A proline near the C-terminus of the target, a bacterial carboxymuconolactone decarboxylase-like domain-containing protein, marked the site for this nanobody. It lay in a short tail beside a helix-and-loop patch. Every structure and every gain or loss described here was computed, not measured. Numbering is sequential along each chain.

Target: MSTEHIASPRAAAAHFTPELTALIEDPLYSERVWDDTRLSPRDRSIATLAAIVALYRPDELRAQLRRAVGNGLTLPEISALITHTAFYGGFPAAISASVIAHEVLGPVS

Starting nanobody: QVQLVESGGGLVQAGGSLRLSCAASGFTLSSYDLYWYRQAPGKEREWVAAINKKDGKTEYADSVKGRFTISRDNAKNTVYLQMNSLKPEDTAVYYCYVTNTEQYWGQGTQVTVSA

Structure prediction before any mutation:
């Protein structure tokens, strides 16, 4: 634990479910899907962000926003993606995701 | 070819100032939103400052508000980050980032703030 509050859900989860944490940290399990070239890392990040925004998983969203930029999504594309998901996953979740994206990535014009 | 090159990093004592520069070649900065990011050892890269391409408005992360100023010089095709009242927690590699329909990253410049 690096702070007085939960800085990462992964760190917090280790206290009650250590086996889950071991699976998350094992790259063979976590990267098997992402390394499958039938879907590019960019397209996988689009799908991941859409699901996380619609399901409203704010702690995971921060990490996946950073991953999406690393996988080649631009900030305007992420803005358009969040806006698009509002029509299918609901406007309140998309608005909340937009606030988090601004905190993590900065503003978009 | 398109390139962003940061400079101006270095070692500075707490309370001091540095000015970072990011010179663009191969494209015109005025067509892009301009950002500074930073990455401290063992941490995720985080947004620091931005200039909006449309109206030139600036925004800052809470951790640097009032201490850092982003600016641009379109004639020199360069974006700047003036960093004042530096703290040890500002120690990081600083990256220039620009985006519109495309995005480009610089290679980064190290800033080290000693106590």
């Amino acid at each position: 634990m690096s702070t007085e509050h939960i800085a990462s859900p992964r760190a917090a989860a280790a206290h009650f479910t250590p086996e889950l944490t071991a699976l998350i940290e094992d790259p063979l399990y976590s990267e098997r899907v992402w390394d499958d070239t039938r879907l590019s890392p960019r397209d996988r990040s689009i799908a991941t962000l859409a699901a996380i925004v619609a399901l409203y998983r704010p702690d995971e969203l921060r990490a996946q926003l950073r991953r999406a930029v690393g996988n080649g999504l631009t900030l305007p594309e992420i803005s358009a993606l969040i806006t698009h998901t509002a029509f299918y996953g609901g406007f309140p979740a998309a608005i909340s995701a937009s606030v988090i994206a601004h905190e993590v990535l900065g503003p978009v014009s | 070819q398109v390139q962003l090159v940061e400079s101006g990093g270095g070692l500075v004592q707490a309370g001091g100032s540095l000015r970072l520069s990011c010179a663009a070649s191969g494209f015109t900065l005025s067509s892009y939103d301009l950002y500074w990011y930073r990455q401290a050892p063992g941490k995720e890269r985080e947004w620091v400052a931005a200039i909006n391409k449309k109206d030139g408005k600036t925004e800052y992360a809470d951790s640097v508000k009032g201490r850092f100023t982003i600016s641009r010089d379109n004639a020199k095709n360069t974006v700047y980050l003036q960093m004042n009242s530096l703290k040890p927690e500002d120690t990081a590699v600083y990256y220039c980032y620009v985006t519109n329909t495309e995005q480009y990253w610089g290679q980064g410049t190290q800033v080290t703030v000693s106590a």

At the start, binder residues Tyr35, Trp47, Ala50 and Glu59 surrounded that proline, the target's Pro107, while CDR3 lay along target residues Gly72 to Pro76. Each candidate was made from, and compared with, the best design so far, called the template.

When Leu34 to Asn and Gln103 to Asn were applied to the binder, predicted binding went up. Position 34 in CDR1 made no steady contact either way. In CDR3, Gln103 had hydrogen-bonded to the backbone of target Gly72; the shorter Asn bonded to the backbone of Val69 and Leu73 instead, still resting against Thr74. Binder Thr99 gained packing and a hydrogen bond at target Leu75, and the Asn100 backbone bonded to target Thr74. The shorter amide may have let CDR3 settle closer, though neither mutation was tested alone. This candidate became the template.

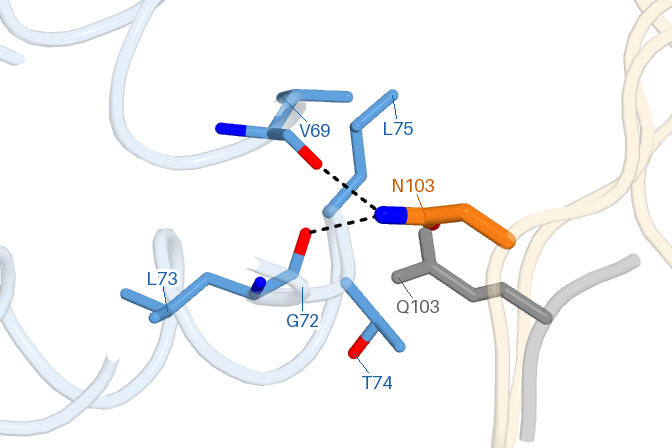
Gln103 to Asn beside target Val69 and Gly72 to Leu75, with the old side chain gray, the new one orange and the target blue. Each close-up shows one of several predicted models, with close polar atoms joined by dashes; a bond that most other predictions lack is treated as absent in the text.

Once Tyr35 to Lys, Asn100 to Ser and Glu102 to Ile were in the sequence, predicted affinity was far lower. No reliable pose emerged. In CDR1, Tyr35 had packed against target Leu75, Gly106 and Pro107 and hydrogen-bonded to the Pro107 backbone, a double role that a flexible, charged lysine would probably fill poorly. The CDR3 residues had offered less: Asn100 used its backbone, and Glu102 only grazed target Thr74.

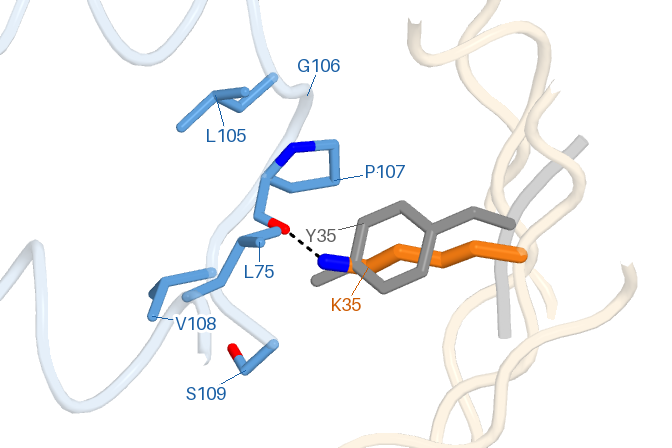
Tyr35 to Lys, with target Leu75 and Leu105 to Ser109.

Compared with the template, the candidate carrying Tyr35 to Ser and Tyr97 to Phe showed a large loss of predicted affinity. It could not be placed with confidence. Serine kept a hydroxyl but lacked the ring and reach that had spanned target Leu75 and Pro107. Phe97 kept the ring that had met Leu75, making position 35 the likelier cause.

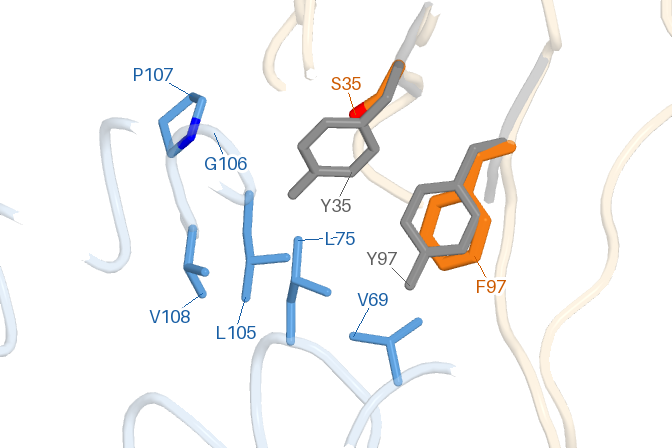
Tyr35 to Ser and Tyr97 to Phe, overlaid on the earlier pose, near target Val69, Leu75 and Pro107.

The outcome of Asp33 to Gln and Lys54 to Asn for modelled engagement of the target was a loss. CDR1's Asp33 had hydrogen-bonded to both the side chain and backbone of target Ser109, whereas the longer Gln bonded to the Val108 backbone. Binder Thr99 also lost its hold on Leu75. Position 54 made no steady contact before or after, so poorer placement against the tail seemed the more likely explanation.

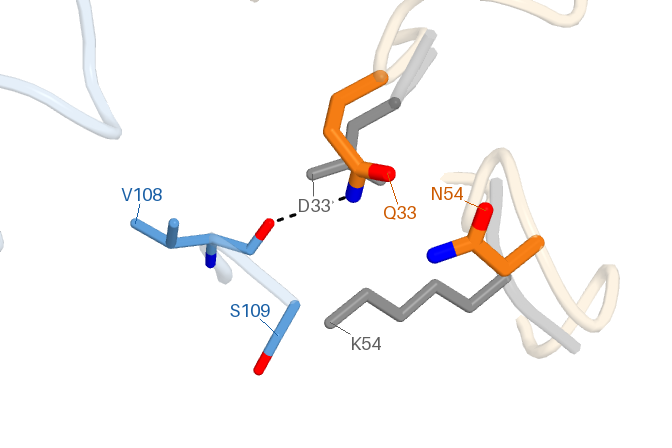
Asp33 to Gln and Lys54 to Asn, with target Val108 and Ser109.

With Asn52 to Glu, Tyr97 to Leu and Thr99 to Arg in place, the binder was predicted to fall far short of the template. Its position on the target was uncertain. Thr99 had sat against target Leu75 and bonded to its backbone, where a long, charged arginine may not have fitted. Tyr97 had also touched Leu75, and CDR2's Asn52 had only brushed Ser109. The three effects could not be separated.

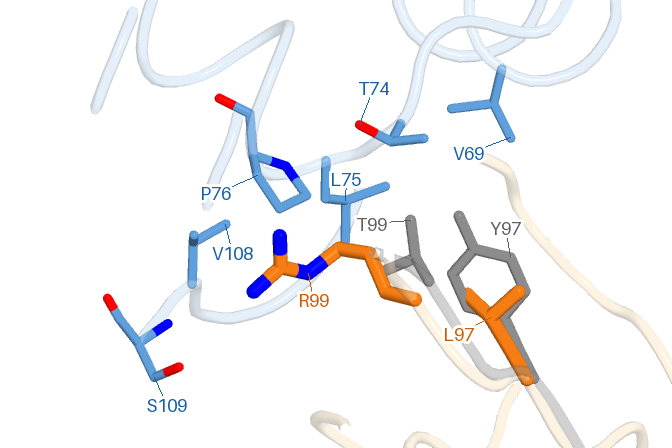
Thr99 to Arg and Tyr97 to Leu, overlaid on the earlier pose, near target Val69 and Thr74 to Pro76.

When Thr101 to Trp and Glu102 to Asp were applied, predicted binding dropped sharply. No dependable complex was found. Both original residues had made only glancing contact with target Thr74, so lost contacts did not explain the result. A change in the shape of CDR3 was one possibility.

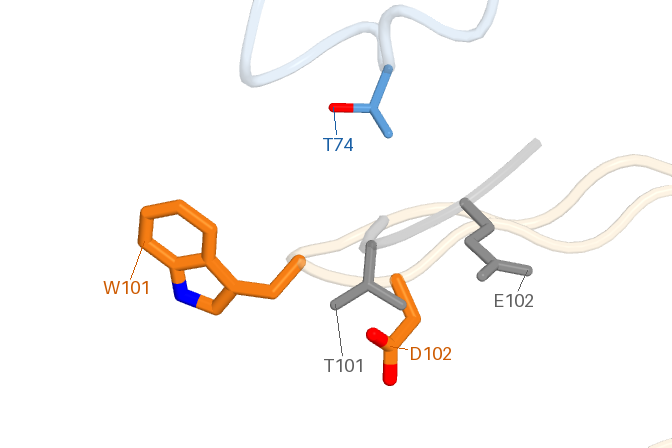
Thr101 to Trp and Glu102 to Asp, with target Thr74.

Once Tyr35 to Leu and Thr99 to Trp were in the sequence, expected affinity was much lower. The model settled on no convincing pose. Leucine could not reproduce the tyrosine's hydrogen bond to target Pro107, and tryptophan put a bulky ring where a small threonine had bonded to the Leu75 backbone. Either could have been enough.

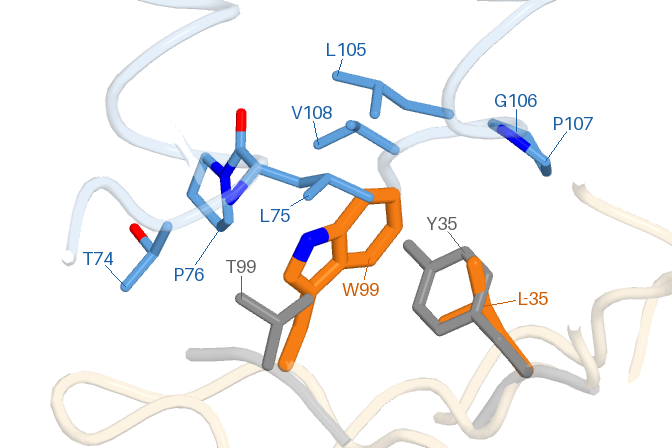
Thr99 to Trp and Tyr35 to Leu, overlaid on the earlier pose, near target Leu75, Pro76 and Pro107.

Compared with the template, the candidate carrying Asp33 to Thr and Thr101 to Lys showed a gain in predicted affinity. Thr33 kept a hydrogen bond to target Ser109 but gave up the one to its backbone. Lys101, like the threonine before it, only skimmed Thr74, while the binder's framework Trp105 gained packing on target Val69. A short, neutral side chain may have suited the chain's end, with its terminal carboxylate, better than an acid, although the credit could not be divided. Both mutations entered the template.

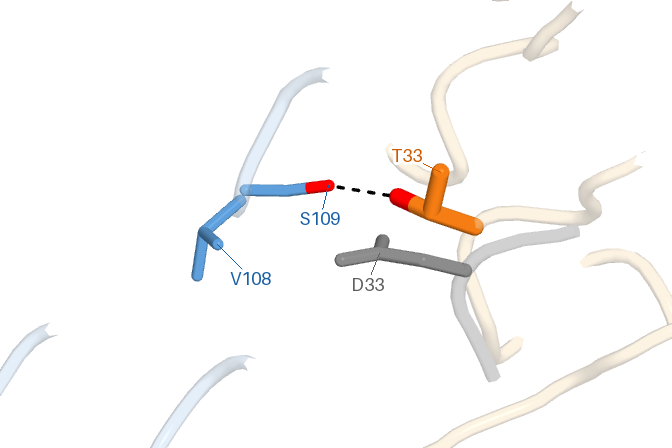
Asp33 to Thr, with target Val108 and Ser109.

The outcome of Tyr35 to Phe and Tyr97 to Leu for predicted binding was a large loss. The nanobody took up a different pose. Phe35 lay against target Leu105 instead of Leu75 and Pro107, and Leu97 left Leu75 and scarcely reached Val69. Phenylalanine lacks only tyrosine's hydroxyl, suggesting that the bond to the Pro107 backbone had helped fix the orientation, though Leu97 may have contributed.

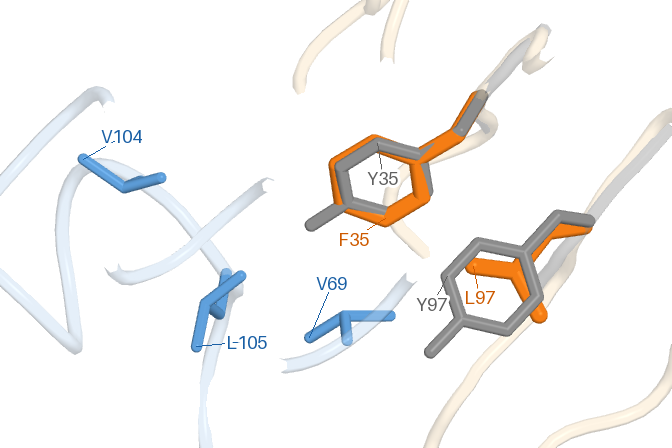
Tyr35 to Phe and Tyr97 to Leu, with the old binder overlaid on the new pose, near target Val69, Val104 and Leu105.

With Thr33 to Leu, Lys53 to Thr and Tyr97 to Ile in place, the binder greatly underperformed the template in the predictions. No trustworthy placement was obtained. Thr33 had hydrogen-bonded to target Ser109, which a leucine side chain cannot do, and CDR2's Lys53 had packed on the same residue. Tyr97 had met Leu75. A weaker hold on the tail was a plausible cause.

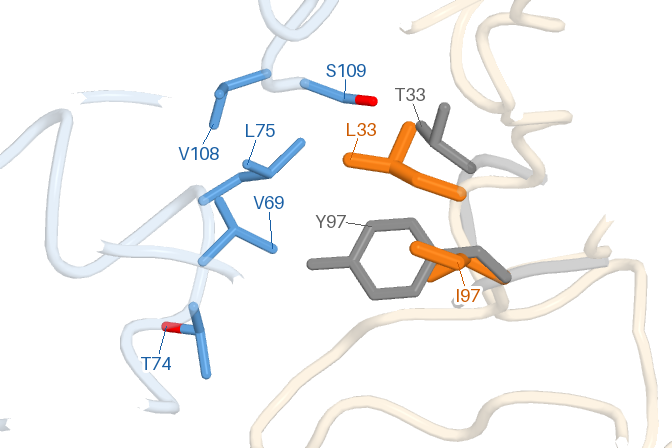
Thr33 to Leu and Tyr97 to Ile, overlaid on the earlier pose, near target Leu75, Val108 and Ser109.

When Asn52 to His and Lys53 to His were applied, predicted binding went down. In this template Asn52 had hydrogen-bonded to target Ser109; His52 packed on Pro107 instead. His53 hardly reached Ser109, where the lysine had rested, and binder Trp105 lost contact with Val69. Loosening both CDR2 contacts with Ser109 together may have cost more than the new packing returned.

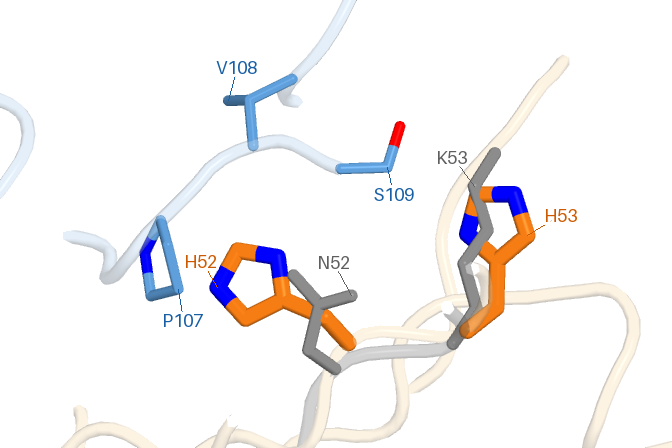
Asn52 to His and Lys53 to His, with target Pro107 to Ser109.

Once Asn52 to Gln and Glu59 to Ile were in the sequence, computed affinity was far lower. Gln52 traded the Ser109 hydrogen bond for faint contact along the target's tail. Ile59 still packed on Pro107 but could not make the glutamate's hydrogen bond to target His102, and binder Trp105 came away from Val69. Packing alone apparently did not replace these CDR2 polar contacts.

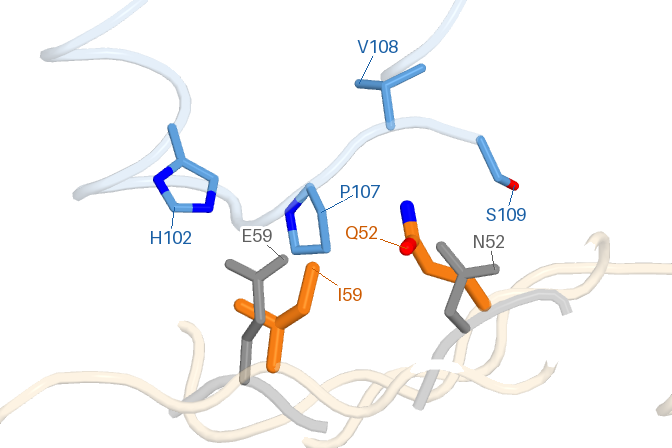
Glu59 to Ile and Asn52 to Gln, with target His102 and Pro107 to Ser109.

Compared with the template, the candidate carrying Thr58 to Ile, Thr99 to Val and Asn103 to Gln showed a steep loss of predicted affinity. Position 58 stayed clear of the target. Valine, shaped like threonine but without the hydroxyl, kept contact with target Pro76 and lost both packing and bonding at Leu75. Gln103 still touched Thr74 but made no bond to the Leu73 backbone, and binder Asn100 lost its bond to Thr74. CDR3 therefore seemed to depend on short polar side chains.

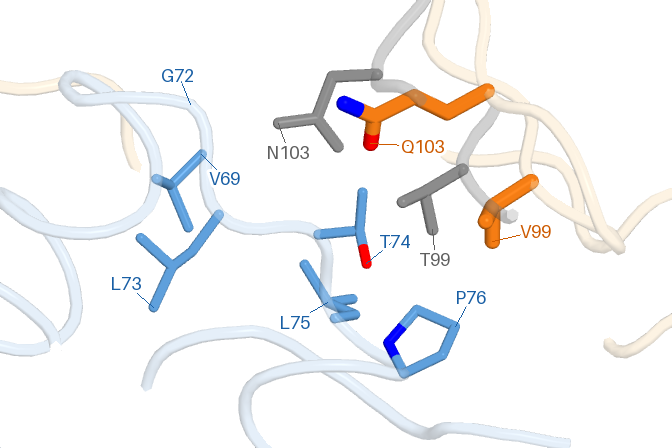
Asn103 to Gln and Thr99 to Val, with target Val69 and Gly72 to Pro76.

The outcome of Thr99 to Phe and Asn103 to His for modelled engagement was a heavy loss. The pose could not be established. Rings replaced the small side chains that had bonded to the backbone of target Leu75 and Leu73, and probably could not approach in the same way.

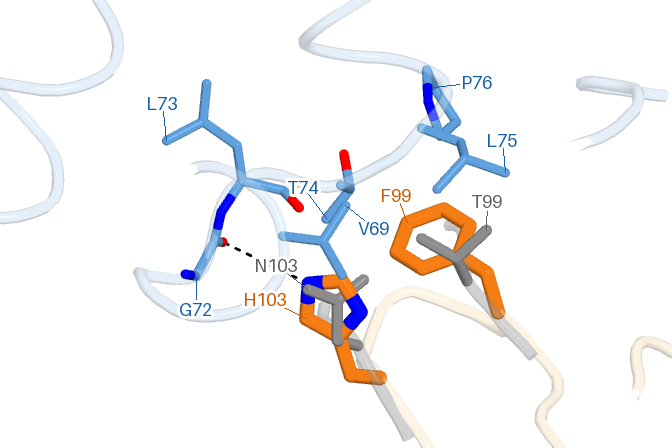
Asn103 to His and Thr99 to Phe, with target Val69 and Gly72 to Pro76.

With Tyr35 to Phe and Thr99 to Arg in place, the binder was predicted to do far worse than the template. No credible pose was found. Each mutation removed a hydroxyl from a residue that had bonded to target backbone, at Pro107 and Leu75 respectively, so both parts of the site may have been weakened at once.

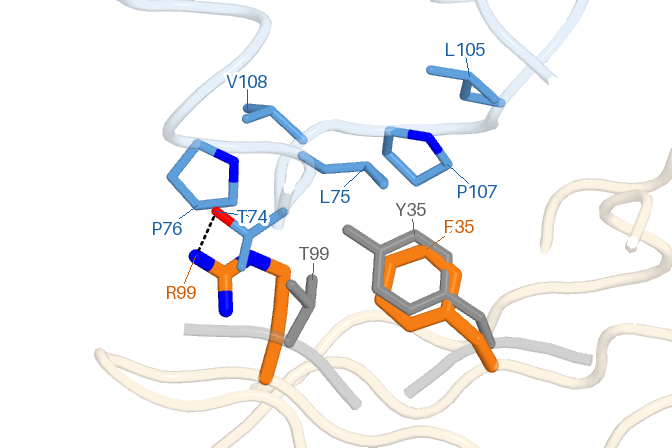
Tyr35 to Phe and Thr99 to Arg, with target Leu75, Pro76 and Pro107.

When Asn52 to His, Thr58 to Pro and Tyr97 to Leu were applied, predicted binding went up. His52 again exchanged the Ser109 bond for packing on target Pro107, this time with Lys53 retained. Position 58 made no steady contact, though proline may have stiffened CDR2. Leu97 gave up the tyrosine's contact with Leu75, which was thus dispensable here. His52 and Leu97 had both appeared in losing candidates, so their effects seemed to depend on the accompanying mutations, and the contacts did not fully explain the gain. This candidate became the template.

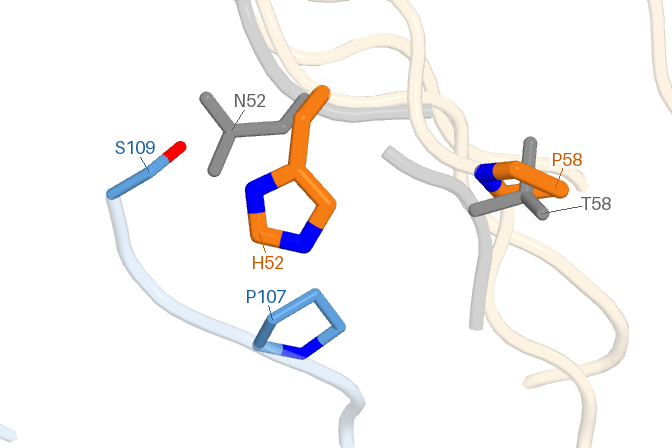
Asn52 to His and Thr58 to Pro, with target Pro107 and Ser109.

That design was the best overall, with a confidently modelled interface and predicted binding far better than the start. It carried Thr33, Asn34, His52, Pro58, Leu97, Lys101 and Asn103.

Final nanobody: QVQLVESGGGLVQAGGSLRLSCAASGFTLSSYTNYWYRQAPGKEREWVAAIHKKDGKPEYADSVKGRFTISRDNAKNTVYLQMNSLKPEDTAVYYCLVTNKENYWGQGTQVTVSA

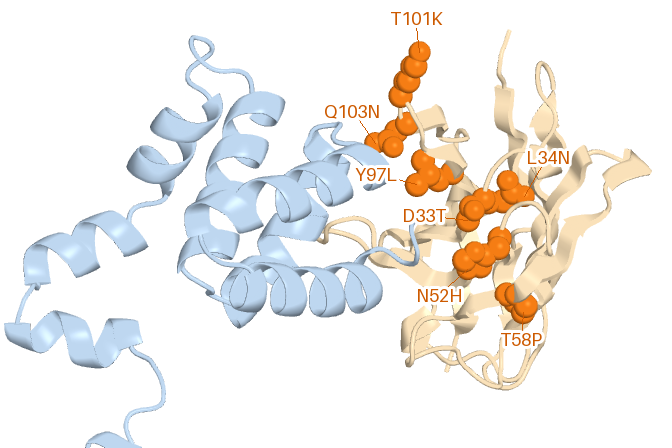
The final complex, with the target pale blue, the binder pale orange and side chains that differ from the start as orange spheres.

The predictions favored a binder that enclosed target Pro107 and hydrogen-bonded to the exposed backbone around the site. Binder position 35 called for tyrosine, with a ring for Leu75 and Pro107 and a hydroxyl for the Pro107 backbone. Short polar residues suited CDR3, with Thr99 at target Leu75 and Asn103 at Leu73. Along the target's tail, the favored residues were a small polar Thr33 and Lys53 at Ser109, and Glu59 reaching back to His102. Framework Tyr37, Glu44, Trp47 and Trp105 also contacted the target but were never varied.

Binder positions 52, 97 and 101 accepted change in some combinations. Although every candidate carried several mutations, the predictions consistently argued against replacing Tyr35, removing the hydroxyl or adding bulk at 99, and using larger side chains than Asn at 103 or Thr at 33.